# Reshaping a nanobody against ribosomal protein bL21

The target is large ribosomal subunit protein bL21.

Target sequence: MEKTTGSVVFQIGSKQYKADVGDLIQVELMHADVGDSVDIPQVLMVTADNKVWLGDPFVDGAQVKADVDSHGKHKKLIVFKYKNKTRYRRKQGHRQNYTALRIKEIVTPV

Starting nanobody, numbered sequentially along the chain: EVQLVESGGGLVQPGGSLRLSCAASGFTSKIYLMAWFRQAPGKEREGVSGIISADGRTYYADSVKGRFTISSDNAKNTVYLQMNSLRPEDTAVYYCARADRGVFDINDFSGAQYWGKGTLVTVSS

Co-folded model of the target and the binder:
Amino acid sequence: MEKTTGSVVFQIGSKQYKADVGDLIQVELMHADVGDSVDIPQVLMVTADNKVWLGDPFVDGAQVKADVDSHGKHKKLIVFKYKNKTRYRRKQGHRQNYTALRIKEIVTPV
Amino acid sequence: EVQLVESGGGLVQPGGSLRLSCAASGFTSKIYLMAWFRQAPGKEREGVSGIISADGRTYYADSVKGRFTISSDNAKNTVYLQMNSLRPEDTAVYYCARADRGVFDINDFSGAQYWGKGTLVTVSS
């Protein structure tokens, strides 16, 4: 199985990201569950198979397929762990700062 | 109106160095491919090196790998080709080319939309 060398620039919201297949990247928070697959249709550029597709602004027929690996937050969670029936409280903020996506596939136009 | 202007060509002895510049003006796209081509007398035009604006990925013809370096200065809208260890067979007119959209083959950059007029590089004793 060949190791892919393809790369992509894609847009989520107002931000652009670059990645290769297999990368784990942090993007602005997405409303998807960990373990879900997502399709990202706003592709600005893709390089694969000795070709470069450049969009105006998006490459028609291209998409990025990724898995949601995790969500993270800017501020540090303070977790108090004490032995023997101590109170444990994880403060859950509703302000999540990023989603980590594992890039699984770059779909190029036919 | 868009324009590509090459500069930096000249006469240099074998083993010497030159830096070519390609100044772009009038372009609005931030995602593009820039490439250097060359054409020696009696030969077909060939791709030398390319750079993709979005990820900074660079490409080189086998004949120039390790000797030529492509780079960009976004503040100046300029792409450079640093040519080191020059050989007589590097003698050619060097052209800057650009693409803003579409599909292009990395090996020859067929489909480039904009071309400069070229700058002559002569490598001779």

Every structure here is predicted, and every binding outcome is inferred from those predictions rather than measured.

## Variant 1

What does A54L+R101H+D105E do to the starting design, our first baseline?

Result: The modelled interaction is about unchanged, and the baseline stays. In CDR2, the longer Leu54 reaches target Val9. In CDR3, His101 still meets target Asp56 and Glu105 touches target Lys51. Losses may offset these gains, including the salt bridge from binder Arg57 to target Asp20.

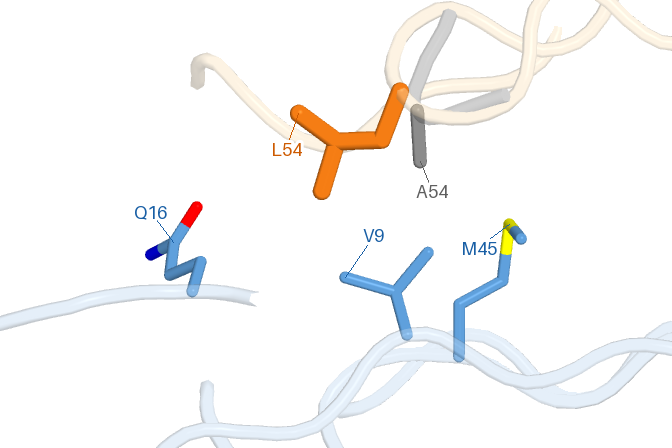
A54L near target Val9, Gln16 and Met45, with the old side chain gray, the new one orange and target residues blue. Each close-up shows one of several predicted models, with close polar atoms joined by dashes; the discussion ignores those that don't recur across predictions.

## Variant 2

What about two smaller side chains, S29A+I52V?

Result: This variant is predicted to bind more tightly and becomes the baseline. CDR1 position 29 makes no lasting contact either way, while CDR2's Val52 keeps isoleucine's contacts with target Met45 and Val52. Trimming may let neighbors settle: binder Arg57 now rests on target Thr47, and binder Tyr59 on target Val52.

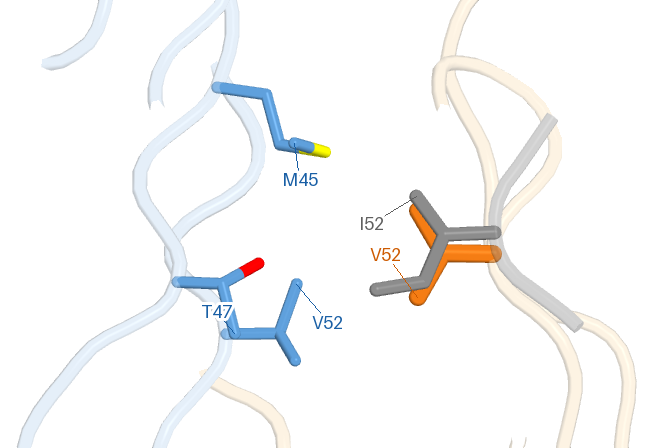
I52V beside target Met45, Thr47 and Val52.

## Variant 3

How does I31N+R101G fare?

Result: The modelled interaction gets far weaker. In the baseline, Ile31 of CDR1 lies against target Leu44 and Met45, and Arg101 against target Asp56. Polar asparagine plausibly suits that hydrophobic patch poorly, but the variant cannot be placed reliably, so its contacts are unknown.

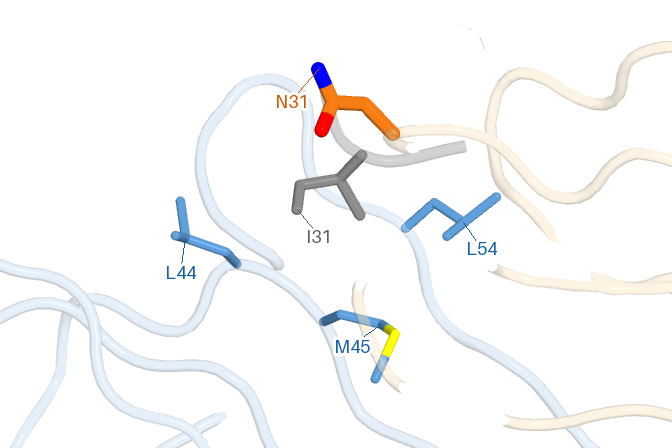
I31N laid onto the baseline's pose, with target Leu44, Met45 and Leu54.

## Variant 4

Where does Y32H+D55Y+F104W take us?

Result: It is predicted to bind more weakly. CDR2's Tyr55 trades aspartate's hydrogen bond to target Ser7 for one to Asp20, and leans on target Ser7 and Lys18. Binder His32 and Trp104 keep their predecessors' contacts. Added bulk may displace neighbors, since contacts with target Met45, Thr47 and Asn50 are lost.

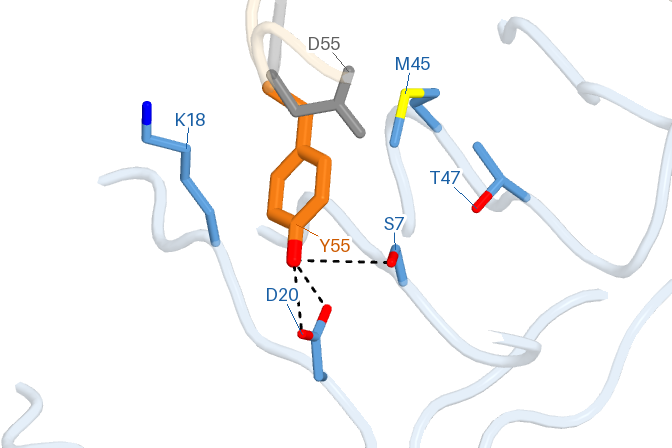
D55Y among target Ser7, Lys18, Asp20, Met45 and Thr47.

## Variant 5

And the aliphatic set D55L+F104L+I106V?

Result: Predicted binding holds level, so the baseline stands. Binder Leu55 exchanges a hydrogen bond for packing across target Ser7, Val9, Lys18 and Met45. CDR3's Leu104 and Val106 retain their hydrogen bonds to target Val52 and Asn50. These join backbone to backbone, which probably lets the side chains vary.

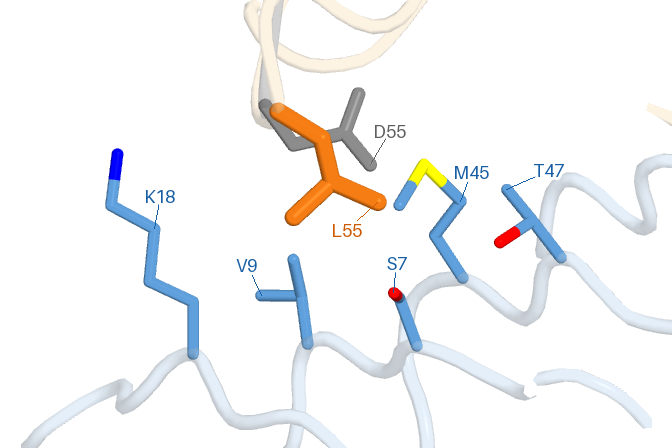
D55L with target Ser7, Val9, Lys18, Met45 and Thr47.

## Variant 6

What follows from D100W+R101N+G102W, all in CDR3?

Result: The swaps are predicted to destabilize the complex severely. Baseline Asp100 and Arg101 lie along target residues 54 to 56, and binder Gly102 bonds to the backbone of target Leu54. Two tryptophans may crowd this stretch, though no dependable pose is available to confirm it.

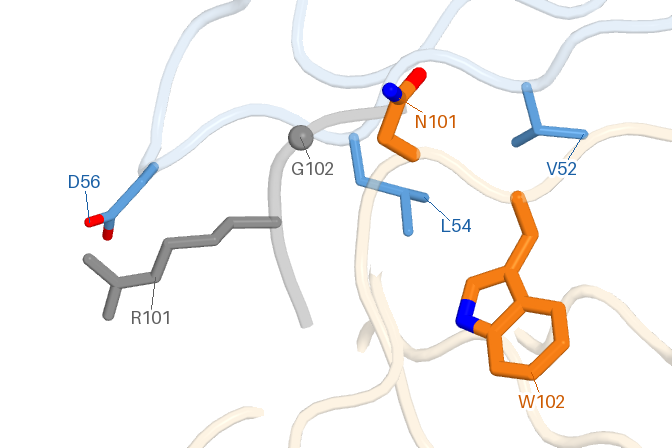
R101N+G102W laid onto the baseline's pose, with target Val52, Leu54 and Asp56.

## Variant 7

Suppose we go smaller, with D55G+Y59S+F104S?

Result: The modelled interaction weakens. Binder Gly55 has no side chain to bond with target Ser7, and binder Ser59 loses the ring that covered target Val52. Either loss could matter, while binder Ser104 preserves its backbone bond.

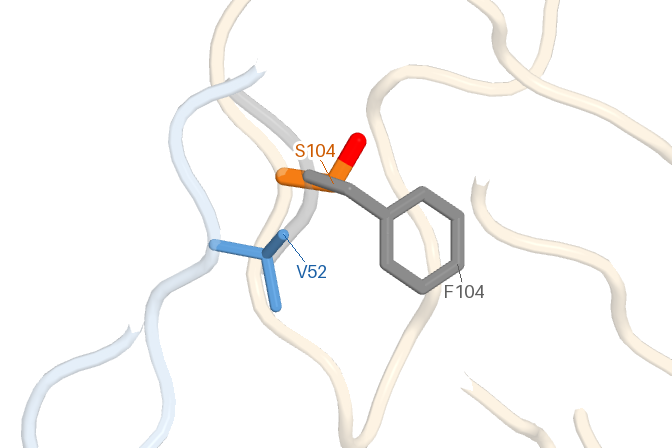
F104S beside target Val52.

## Variant 8

What would you expect from A54I+R101G+I106T?

Result: The swaps are predicted to stabilize the complex, and all are carried forward. Binder Ile54 extends alanine's contact with target Met45 to Val9 and Leu44, a good hydrophobic match. Binder Thr106 keeps its backbone bond, and its hydroxyl also bonds to the backbone of target Asn50. Together these gains seem to outweigh the contact with target Asp56 that binder Gly101 gives up.

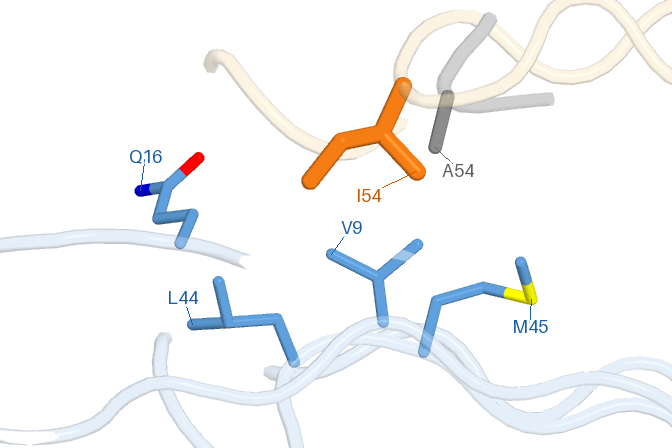
A54I near target Val9, Gln16, Leu44 and Met45.

## Variant 9

How does L33M+F104V+F109L compare?

Result: Predicted binding is much the same, and the baseline remains. CDR1's Met33, like leucine, only grazes the target. In CDR3, Val104 keeps the backbone bond to target Val52, and position 109 has no persistent contact before or after.

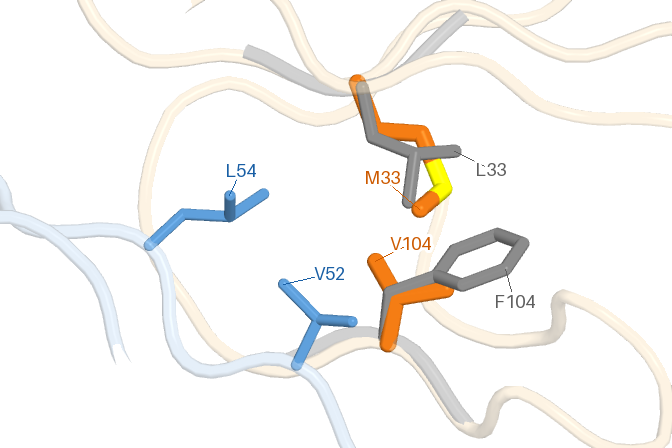
F104V+L33M with target Val52 and Leu54.

## Variant 10

What happens with R57N+A99V+G102L?

Result: Weaker binding is predicted. CDR3's Val99 gains packing against target Leu54, and binder Leu102 retains glycine's backbone bond. The visible loss is in CDR2, where Asn57 appears too short to replace arginine's hydrogen bond to target Ser7 and contact with Thr47.

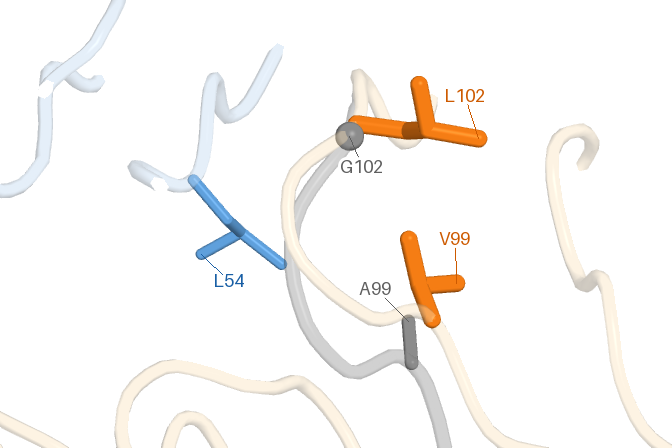
G102L+A99V around target Leu54.

## Variant 11

Where does I31N+V52I+A99K land?

Result: It is predicted to bind far more weakly. Baseline Ile31 nestles against target Leu44, Leu54 and Gly55, whereas asparagine merely brushes the last two. Binder Ile52 touches target Met45, but binder Ile54 leaves target Leu44 and Met45, and binder Lys99 finds no steady partner. Lost hydrophobic packing is a likely cause.

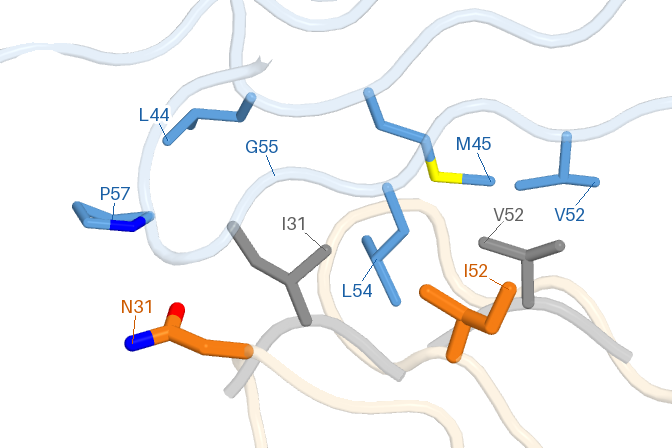
I31N+V52I with target Leu44, Met45, Val52, Leu54, Gly55 and Pro57.

## Variant 12

What about I31K+A99P+G102I?

Result: The modelled interaction becomes much weaker, with no trustworthy pose to inspect. Binder Lys31 would bring charge to a hydrophobic patch, while Pro99 and Ile102 could distort CDR3 where it meets target Leu54. These possibilities cannot be separated here.

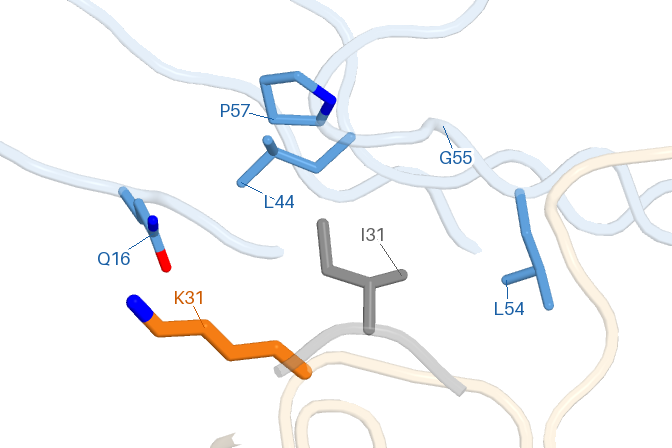
I31K near target Gln16, Leu44, Leu54, Gly55 and Pro57.

## Variant 13

How does the complex respond to Y32N+A99S+F104Y?

Result: Its predicted stability hardly moves, so we keep the baseline. Binder positions 32 and 99 still skim target Leu54. Binder Tyr104 keeps its backbone bond and adds packing on that leucine, perhaps balancing the contact lost between binder Tyr59 and target Val52.

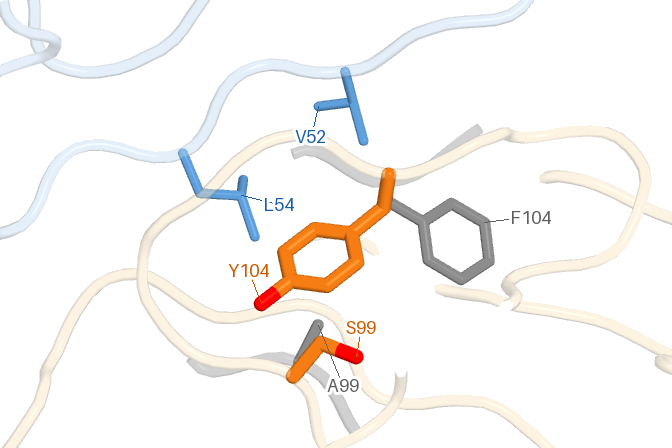
F104Y+A99S beside target Val52 and Leu54.

## Variant 14

What do you make of A29S+I31N+T106V?

Result: Far weaker binding is predicted. Binder Ser29 only grazes target Asp56, and binder Val106 lacks the hydroxyl that bonded to target Asn50. Binder Asn31 hydrogen-bonds to the backbones of target Leu44 and Gly55. Polar groups must shed water to form such bonds, so these may be poor compensation for isoleucine's packing.

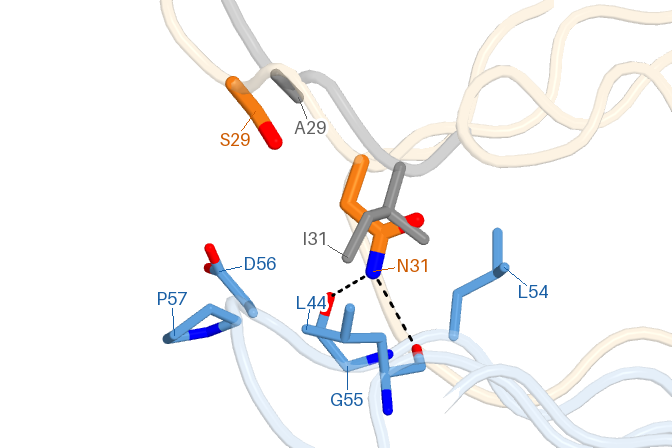
I31N+A29S with target Leu44, Leu54, Gly55, Asp56 and Pro57.

## Variant 15

What comes of the aromatic set L33Y+R57Y+V103W?

Result: It is predicted to destabilize the complex. Binder Tyr33 reaches target Leu54, and binder Trp103 lies against target Lys51 and Trp53, as valine did. Binder Tyr57, however, loses hold of target Ser7 and Thr47, which may be the larger effect.

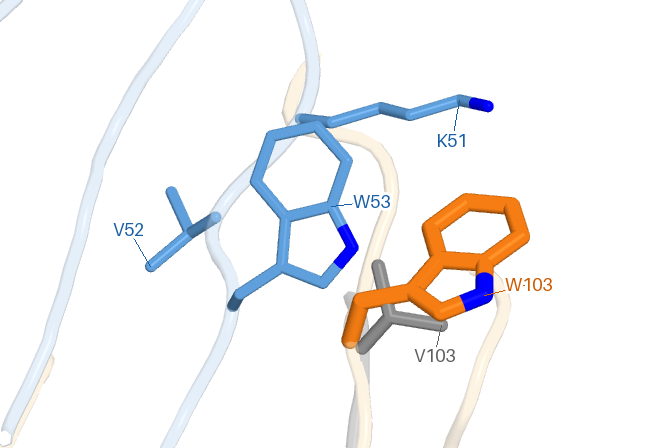
V103W near target Lys51, Val52 and Trp53.

## Variant 16

And how about Y32H+R57Y+F104Y?

Result: The modelled interaction gets weaker. Binder His32 and Tyr104 leave their contacts unchanged. This time binder Tyr57 rests on target Thr47 and Val52, but it lacks the hydrogen bond to target Ser7, and binder Tyr59 loses its packing. A ring apparently does only part of arginine's job.

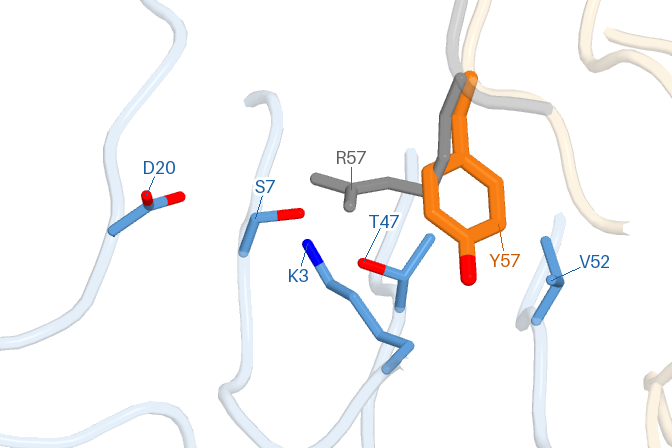
R57Y among target Lys3, Ser7, Asp20, Thr47 and Val52.

## Variant 17

What does the pair L33M+R57S do?

Result: This variant is predicted to bind more weakly. Binder Met33 stays marginal, as in variant 9, so suspicion falls on Ser57, which loses target Ser7 and Thr47. As in each earlier replacement of Arg57, binder Asp55 gains a salt bridge to target Lys18 that seems insufficient to compensate.

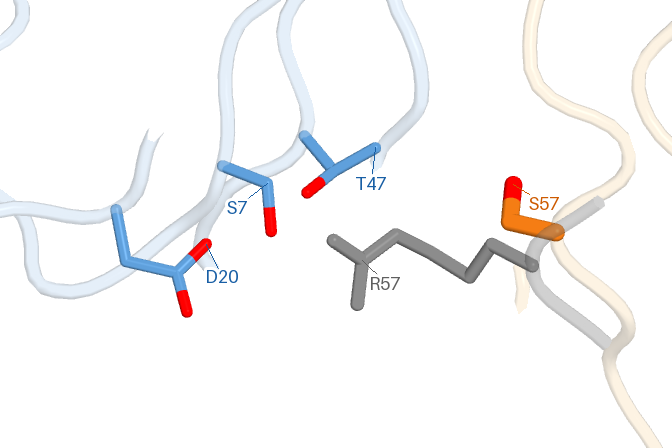
R57S with target Ser7, Asp20 and Thr47.

## Variant 18

How does A99R+F104V+A112M turn out?

Result: The modelled interaction gets stronger, giving a new baseline. In CDR3, Arg99 still just brushes target Leu54, Val104 keeps its backbone bond, and Met112, like alanine, makes no lasting contact. Binder Thr106 gains packing against target Val52, but the contacts do not clearly explain the improvement.

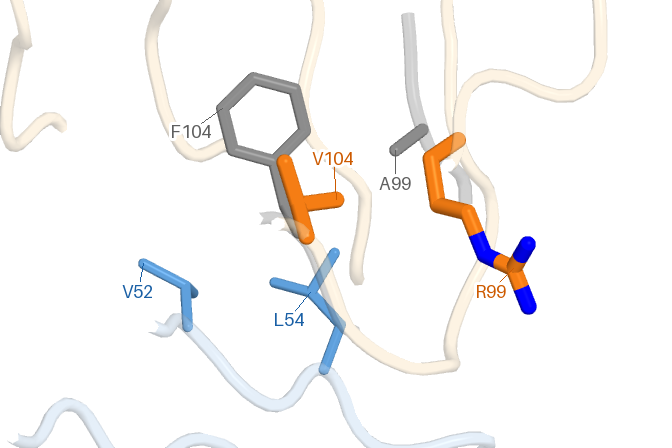
F104V+A99R beside target Val52 and Leu54.

## What does this target want from a binder?

Variant 18 is the best design overall, predicted to bind far more tightly than the start. It carries S29A+I52V+A54I+A99R+R101G+F104V+I106T+A112M.

Final sequence: EVQLVESGGGLVQPGGSLRLSCAASGFTAKIYLMAWFRQAPGKEREGVSGIVSIDGRTYYADSVKGRFTISSDNAKNTVYLQMNSLRPEDTAVYYCARRDGGVVDTNDFSGMQYWGKGTLVTVSS

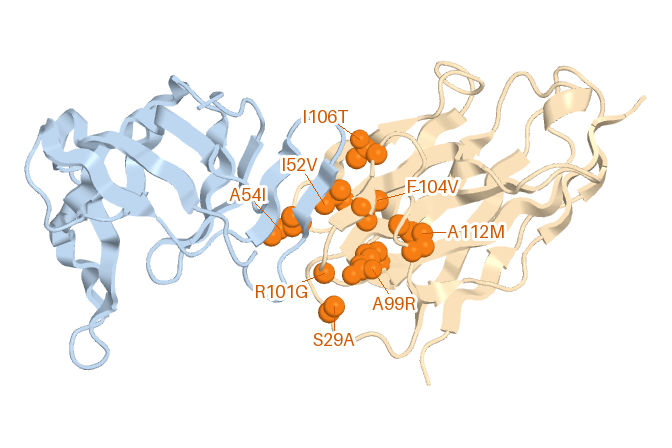
The final complex, with the target pale blue, the binder pale orange and side chains that differ from the start as orange spheres.

The predictions favor hydrophobic cover for the target's strands. Binder Ile31 sits on target Leu44 and Leu54, binder Ile54 on target Val9, Leu44 and Met45, and binder Tyr59 on target Val52. Alongside, they favor the long, polar Arg57 in CDR2, which reaches target Ser7 and lies across Thr47.

They also favor a CDR3 that pairs backbone to backbone, with Gly102, Val104 and Thr106 bonding to target Leu54, Val52 and Asn50 respectively. Binder position 104 accepts varied side chains, a hydroxyl at 106 offers extra hydrogen bonding, and valine at 103 suffices to meet target Lys51 and Trp53.

The predictions disfavor variants that put a polar or charged residue at binder position 31, replace Arg57, or add bulk at Gly102. Those swaps always come with others, so each warning is inferred from a recurring pattern.